# A nanobody against a helical face of a Bhargavaea phage protein

The site on this Bhargavaea phage protein poses a problem of mixed chemistry. Its helices present nonpolar and aromatic residues (L30, Y49, A52, Y53, A56, I60) among basic ones (R23, R26, K27, K59) and acidic ones (E33, E37). A binder must cover the nonpolar surface without stranding the nearby charges away from water or a partner.

Target sequence: MNDDVLKKSETNETTYLGESRERIRRKLELLLETIPEGIEKAESGDTEYTAAYLSAIEKIIIAILEEEAIAFERLVTRQE

Starting nanobody: EVQLVESGGGLVQAGGSLRLSCVASGIIPNPALLAWYRQPPGNERDWVATILVSVTYYADSVKGRFTVSRDNAKNTLYLQMNSLEPEDTATYYCWDLLRDIWGQGTLVTVSS

Backbone model:
Amino acid sequence: MNDDVLKKSETNETTYLGESRERIRRKLELLLETIPEGIEKAESGDTEYTAAYLSAIEKIIIAILEEEAIAFERLVTRQE
Amino acid sequence: EVQLVESGGGLVQAGGSLRLSCVASGIIPNPALLAWYRQPPGNERDWVATILVSVTYYADSVKGRFTVSRDNAKNTLYLQMNSLEPEDTATYYCWDLLRDIWGQGTLVTVSS
Repeated sequence: MNDDVLKKSETNETTYLGESRERIRRKLELLLETIPEGIEKAESGDTEYTAAYLSAIEKIIIAILEEEAIAFERLVTRQE
Repeated sequence: EVQLVESGGGLVQAGGSLRLSCVASGIIPNPALLAWYRQPPGNERDWVATILVSVTYYADSVKGRFTVSRDNAKNTLYLQMNSLEPEDTATYYCWDLLRDIWGQGTLVTVSS
């Protein structure tokens, strides 16, 4: 394989993986900002808010897990 | 394709107010997961405010001065900015958390 083609391919994957980590970090940091309010609402018995908040958390976690699965697949496909 | 378009930026004097809009094109099945970020000139992009479902969250630096709201019928997220200071000068971006999509940004310049 041509060295230029190999280097370009490796650079594209490294850029994708770096951007993927940043997207995950951003989602996690946002979740952290919301946790104190989530606790307060649960303690006050606001069941409607708590249910909606847990649903939002679930969606965010699913998005993170999907991001990780795509990143893993790229690594495995590249090695083969 | 889903796009986010910010508007409402401009030049304002310190102490003034601006209202930014972020209009989402396409279908957004869960409109509750949008955020505002800003990038001051020569600096990194910083979080400003978020609405999750029905609750709003703010960075300490804007708390009490900025208010985020949403109009689901218009697929629009708003940022009301009051008591603006020169330190609020930045390009303001809307971010869709689930799709990881950014708008093009709208410039806010606050003069002293």

Residues are numbered sequentially along each chain, not by an antibody scheme. All structures and changes in binding here come from computation, not experiment. Each trial modifies the current lead, the best design so far, and is compared with it.

## CDR2 and CDR3 along the helices

Trial 1 combines V53T in CDR2 with L97M in CDR3, and computed binding goes down. In the starting nanobody, V53 rests against the target's A52, and L97 against its K27, L30 and I60. Threonine adds polarity and methionine adds flexibility, but the variant cannot be placed reliably, and neither substitution can be blamed alone.

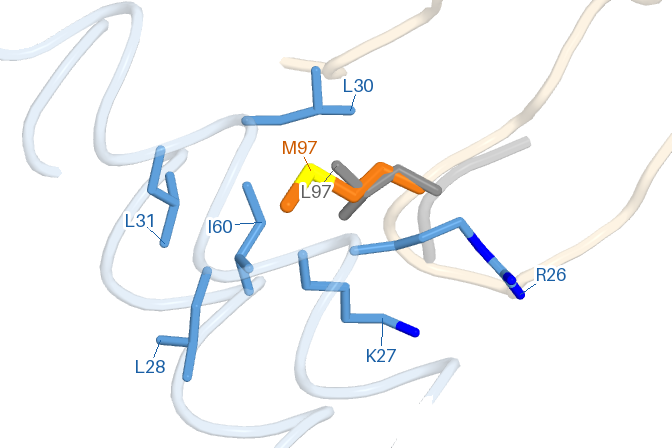
L97M near target K27, L30 and I60, with the old side chain gray, the new one orange and target residues blue. Throughout, dashed lines are the polar contacts of just the one model drawn; the discussion ignores those that don't recur across predictions.

Trial 2, Y57R, is predicted to impair binding. The binder's Y57 lies against target T34 and E37 and hydrogen-bonds to target Y49. Arginine might seem a natural partner for E37, but no dependable pose emerges, and the flat ring may matter more here than an opposite charge.

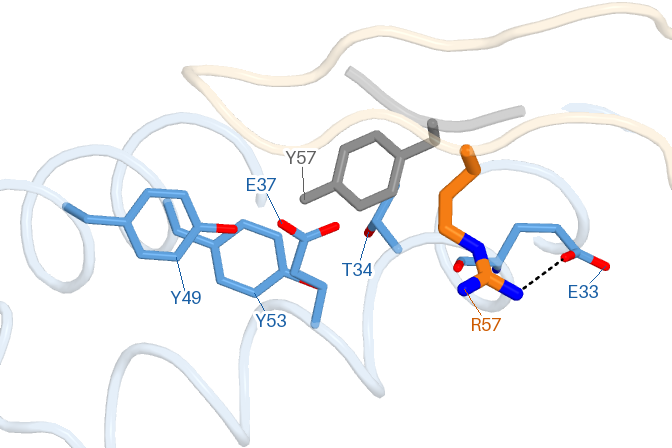
Y57R beside target T34, E37 and Y49.

Trial 3, L97K, is disfavored by the calculation. Its pose is uncertain, but lysine would bring a positive charge to the target's nonpolar L30 and I60 and its like-charged K27, a plausible reason for the loss. The starting nanobody remains the current lead.

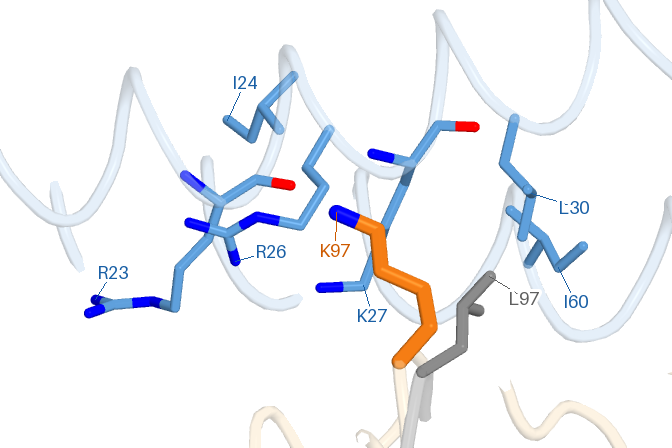
L97K, laid onto the earlier design's pose, near target K27, L30 and I60.

## The nonpolar patch and its neighbors

Trial 4 pairs L33Y in CDR1 with L97Y, and computed binding rises sharply. The binder's L33 touches target I60, whereas Y33 lies against target A56 and K59. Binder Y97 keeps the leucine's contacts with L30 and I60, and its backbone hydrogen-bonds to target K27.

Elsewhere, binder V53 gains contact with target Y53, while binder Y57 loses its hydrogen bond and binder D100 its salt bridge to target R26. The larger rings may cover the helices better, though their contributions cannot be separated. Both substitutions enter the current lead.

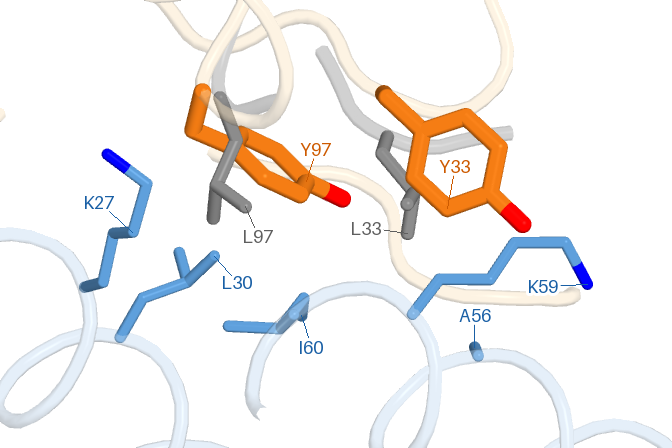
L33Y and L97Y with target K27, L30, A56, K59 and I60.

In trial 5, Y57F is predicted to impair binding severely. The binder's tyrosine touches target E33, T34 and E37, and the variant has no trustworthy pose. Only a hydroxyl is removed, and it no longer bonds to target Y49 in the current lead, so the contacts do not explain so large a drop.

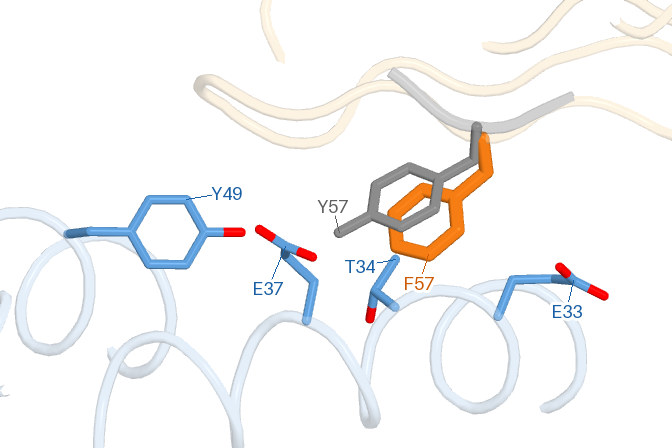
Y57F, overlaid on the earlier design's pose, beside target E33, T34, E37 and Y49.

Trial 6 makes L98F and D100T in CDR3, and the calculation strongly disfavors the pair. Binder L98 sits against target K59 and I60. Binder D100 touches target R23 and forms a salt bridge with K27, although it also lies near the like-charged E67. Added bulk, lost charge or both could be responsible, and the variant's position is too uncertain to tell.

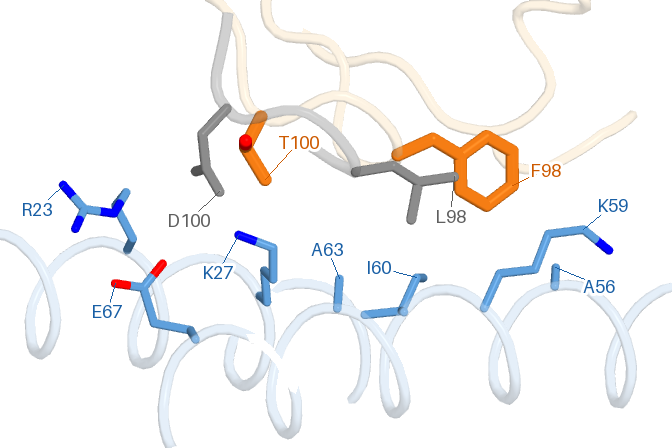
L98F and D100T, laid onto the earlier design's pose, among target R23, K27, K59, I60 and E67.

Trial 7 combines Y57F with Y97I, and computed binding goes up. Binder F57 keeps target T34 and E37, leaves E33, and reaches the rings of Y49 and Y53. Binder I97 still covers target L30 and I60, without the backbone bond to K27. Neighboring contacts shift too: binder Y33 gains target I60, binder L52 trades T34 for A56, and binder Y37 trades R26 for L30.

Y57F alone is strongly disfavored in trial 5, so its fate depends on position 97. Perhaps the smaller isoleucine lets the nanobody settle where phenylalanine can meet the target's tyrosines. Y97I is not tested alone, and both substitutions are carried forward.

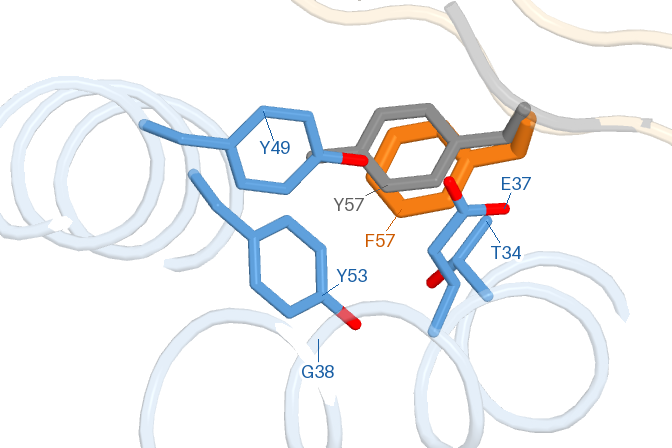
Y57F, with the old binder laid onto the new pose, near target T34, E37, Y49 and Y53.

With Y33S and W95Y in trial 8, computed binding falls steeply. Binder Y33 spans target A56, K59 and I60, while serine makes no lasting contact. In CDR3, W95 covers target R26, K27 and L30, whereas tyrosine keeps only R26, with a new hydrogen bond. The salt bridge from binder D100 to R26 also disappears. One added hydrogen bond seems poor compensation for shrinking two large side chains.

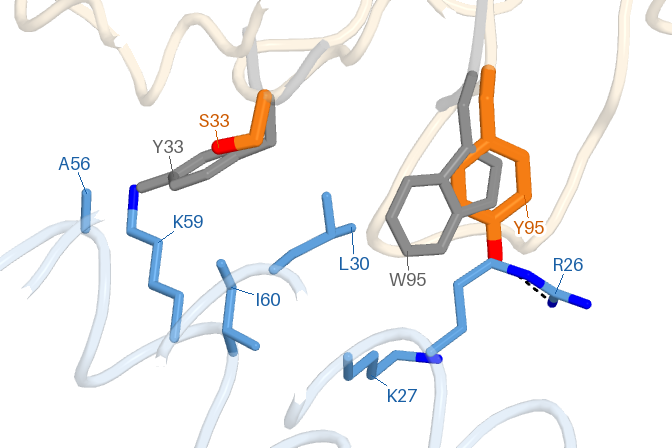
Y33S and W95Y with target R26, K27, L30, A56, K59 and I60.

## The basic cluster and the flanks of CDR2

Trial 9, D100S, is predicted to impair binding. The binder's aspartate touches target R23 and forms a salt bridge with R26. Serine keeps R23 and hydrogen-bonds to target K27, but a neutral hydroxyl probably complements this positive cluster less well. Farther away, binder T56 loses its backbone hydrogen bond to target Y49.

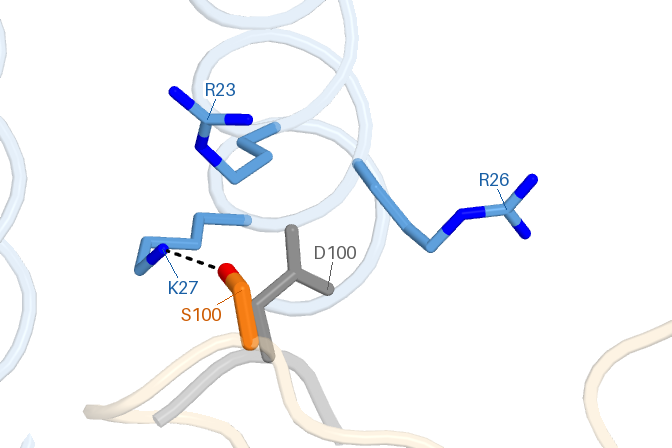
D100S beside target R23, R26 and K27.

Trial 10 joins L52T in CDR2 to D100E, and the calculation heavily disfavors the result. Binder L52 fits against target Y53, A56 and I60, a surface that the shorter, more polar threonine would probably cover poorly. Glutamate keeps the charge that pairs with target R26 but extends its reach. With no reliable pose, the cost cannot be assigned to either substitution.

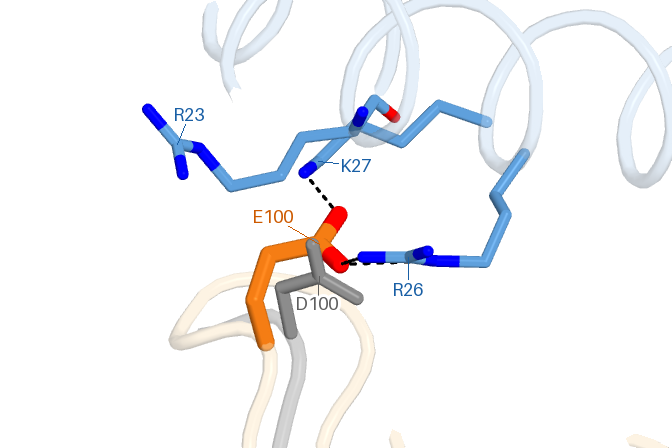
D100E near target R23, R26 and K27.

Trial 11, Y58E in CDR2 with L98S, is predicted to impair binding greatly. Binder Y58 only grazes target E37, and glutamate could set like charges side by side there. Serine would give up much of the nonpolar surface that binder L98 offers to target K59 and I60. Either explanation is tentative, since the variant cannot be placed with confidence.

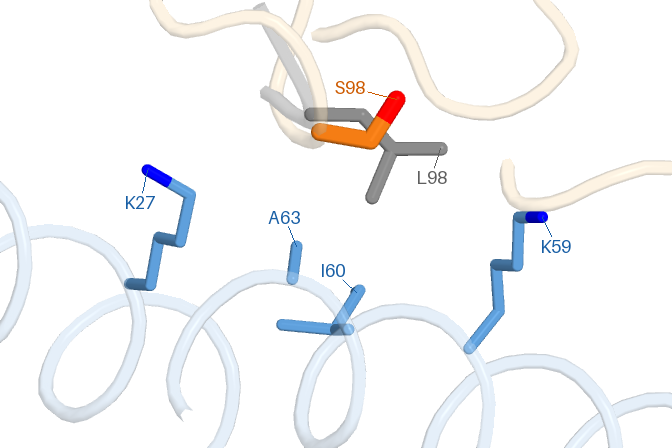
L98S with target K27, K59, I60 and A63.

## Loop residues at the edge of the site

Trial 12 makes N30S and L34M in CDR1, and computed binding is essentially unchanged. Neither binder position holds a steady contact with the target before or after, which fits the neutral outcome. The current lead stays as it is.

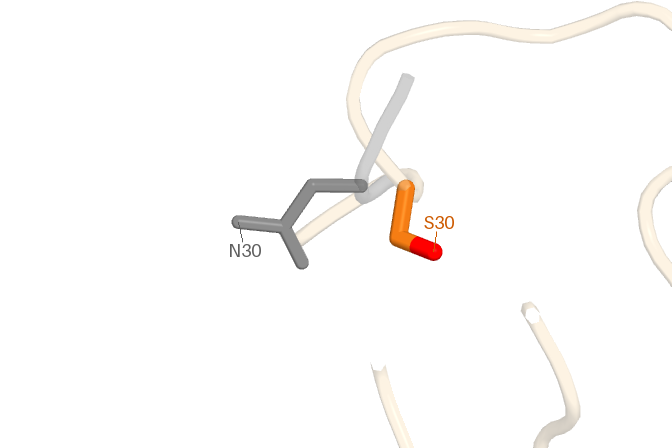
N30S, with no target residue close enough to be drawn.

In trial 13, S54G in CDR2 sends computed binding down. The binder's serine just brushes target A52, and glycine makes no persistent contact. The backbone hydrogen bond from binder T56 to target Y49 is also lost, so glycine's flexibility may be loosening the loop.

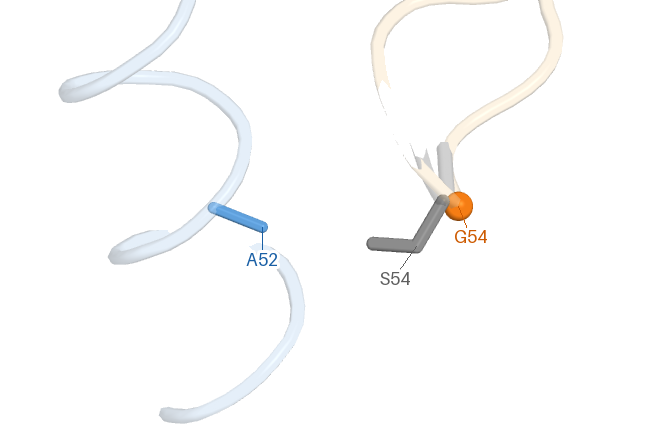
S54G next to target A52.

## The run of CDR3 from 98 to 100

Trial 14 tests L98F alone, and it is disfavored by the calculation. Phenylalanine touches the same target residues as leucine, K59 and I60, and binder I97 even gains a backbone hydrogen bond to target K27. These contacts do not account for the decline, although the rigid ring may fit less comfortably.

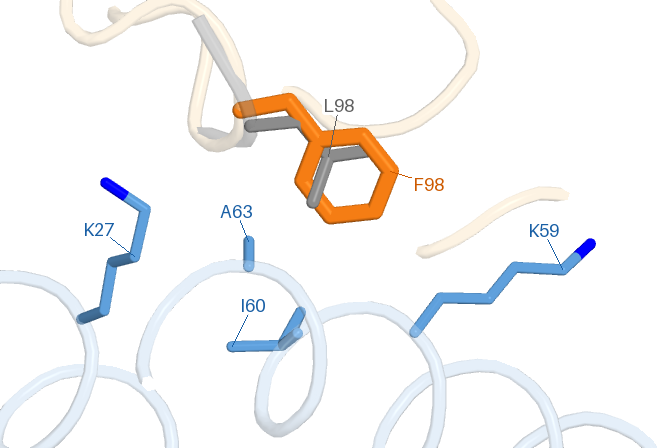
L98F near target K27, K59, I60 and A63.

Trial 15, R99N, is predicted to improve binding. Neither side chain steadily touches the target, and binder Y33 loses its contact with target I60, so direct contacts do not explain the gain. Removing a positive charge from a loop that faces a basic cluster may ease longer-range repulsion. R99N joins the current lead.

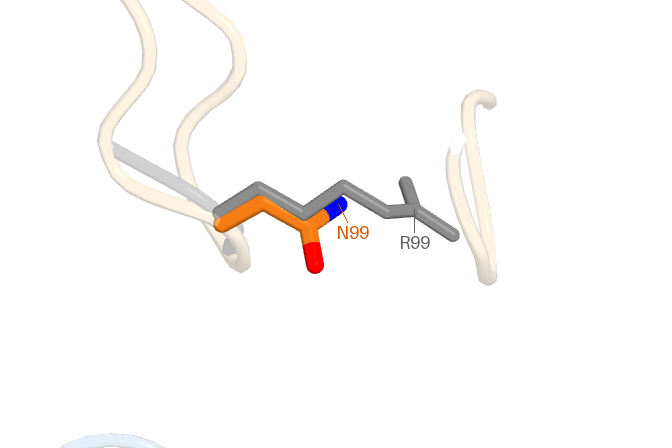
R99N, with no target residue near enough to be shown.

Trial 16 repeats D100S, now beside binder N99, and computed binding drops sharply. Serine again keeps target R23 and replaces the salt bridge to R26 with a hydrogen bond to K27, while binder T56 again loses its bond to target Y49. The same direction in two backgrounds supports the inference that the negative charge matters.

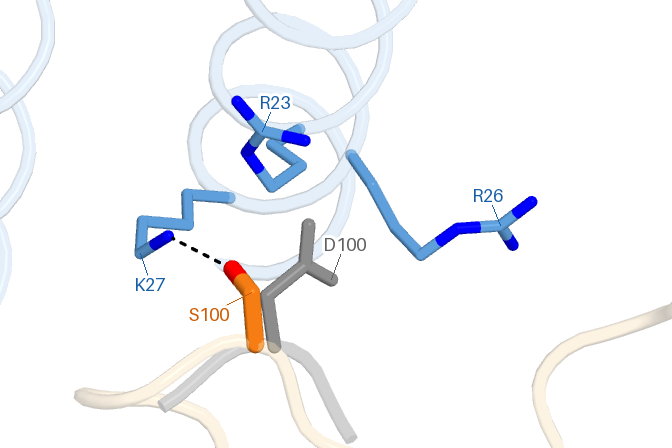
D100S with target R23, R26 and K27.

## The whole interface

The best design overall comes from trial 15 and differs from the start by L33Y, Y57F, L97I and R99N. Its predicted binding is far better than the starting nanobody's, and its interface is modelled with moderate confidence.

Final nanobody: EVQLVESGGGLVQAGGSLRLSCVASGIIPNPAYLAWYRQPPGNERDWVATILVSVTFYADSVKGRFTVSRDNAKNTLYLQMNSLEPEDTATYYCWDILNDIWGQGTLVTVSS

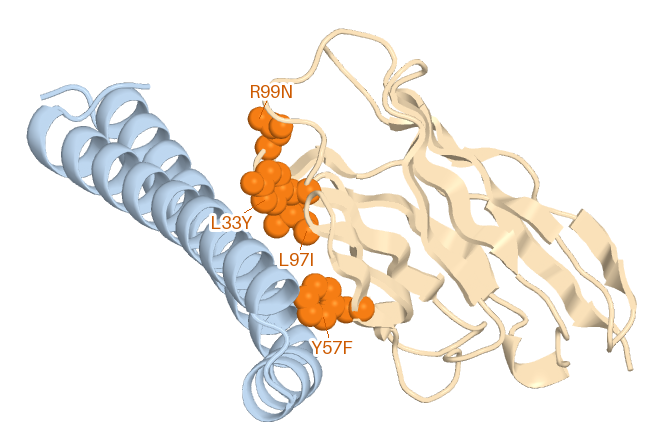
The final complex, with the target pale blue, the binder pale orange and the side chains that differ from the start as orange spheres.

The predictions favor a binder that covers the target's L30, A56 and I60 with hydrophobic side chains, here L52, I97 and L98. Large aromatics flank them, with binder Y33 against target A56 and K59, and binder W95 across target R26, K27 and L30. Binder F57 meets target T34, E37, Y49 and Y53, but is favored with isoleucine at 97 and not with tyrosine. Much of this evidence comes from paired substitutions, so it supports the combination more firmly than each residue.

Around that core, the predictions favor aspartate at binder position 100 facing target R23 and R26, and neutral asparagine over arginine at 99. The final model also holds a backbone hydrogen bond from binder T56 to target Y49 and a salt bridge from binder K63 to target E37. The calculations argue against a positive charge at binder position 57 or 97, glycine at 54, phenylalanine at 98, serine at 100, and trading the large contact residues for small polar ones.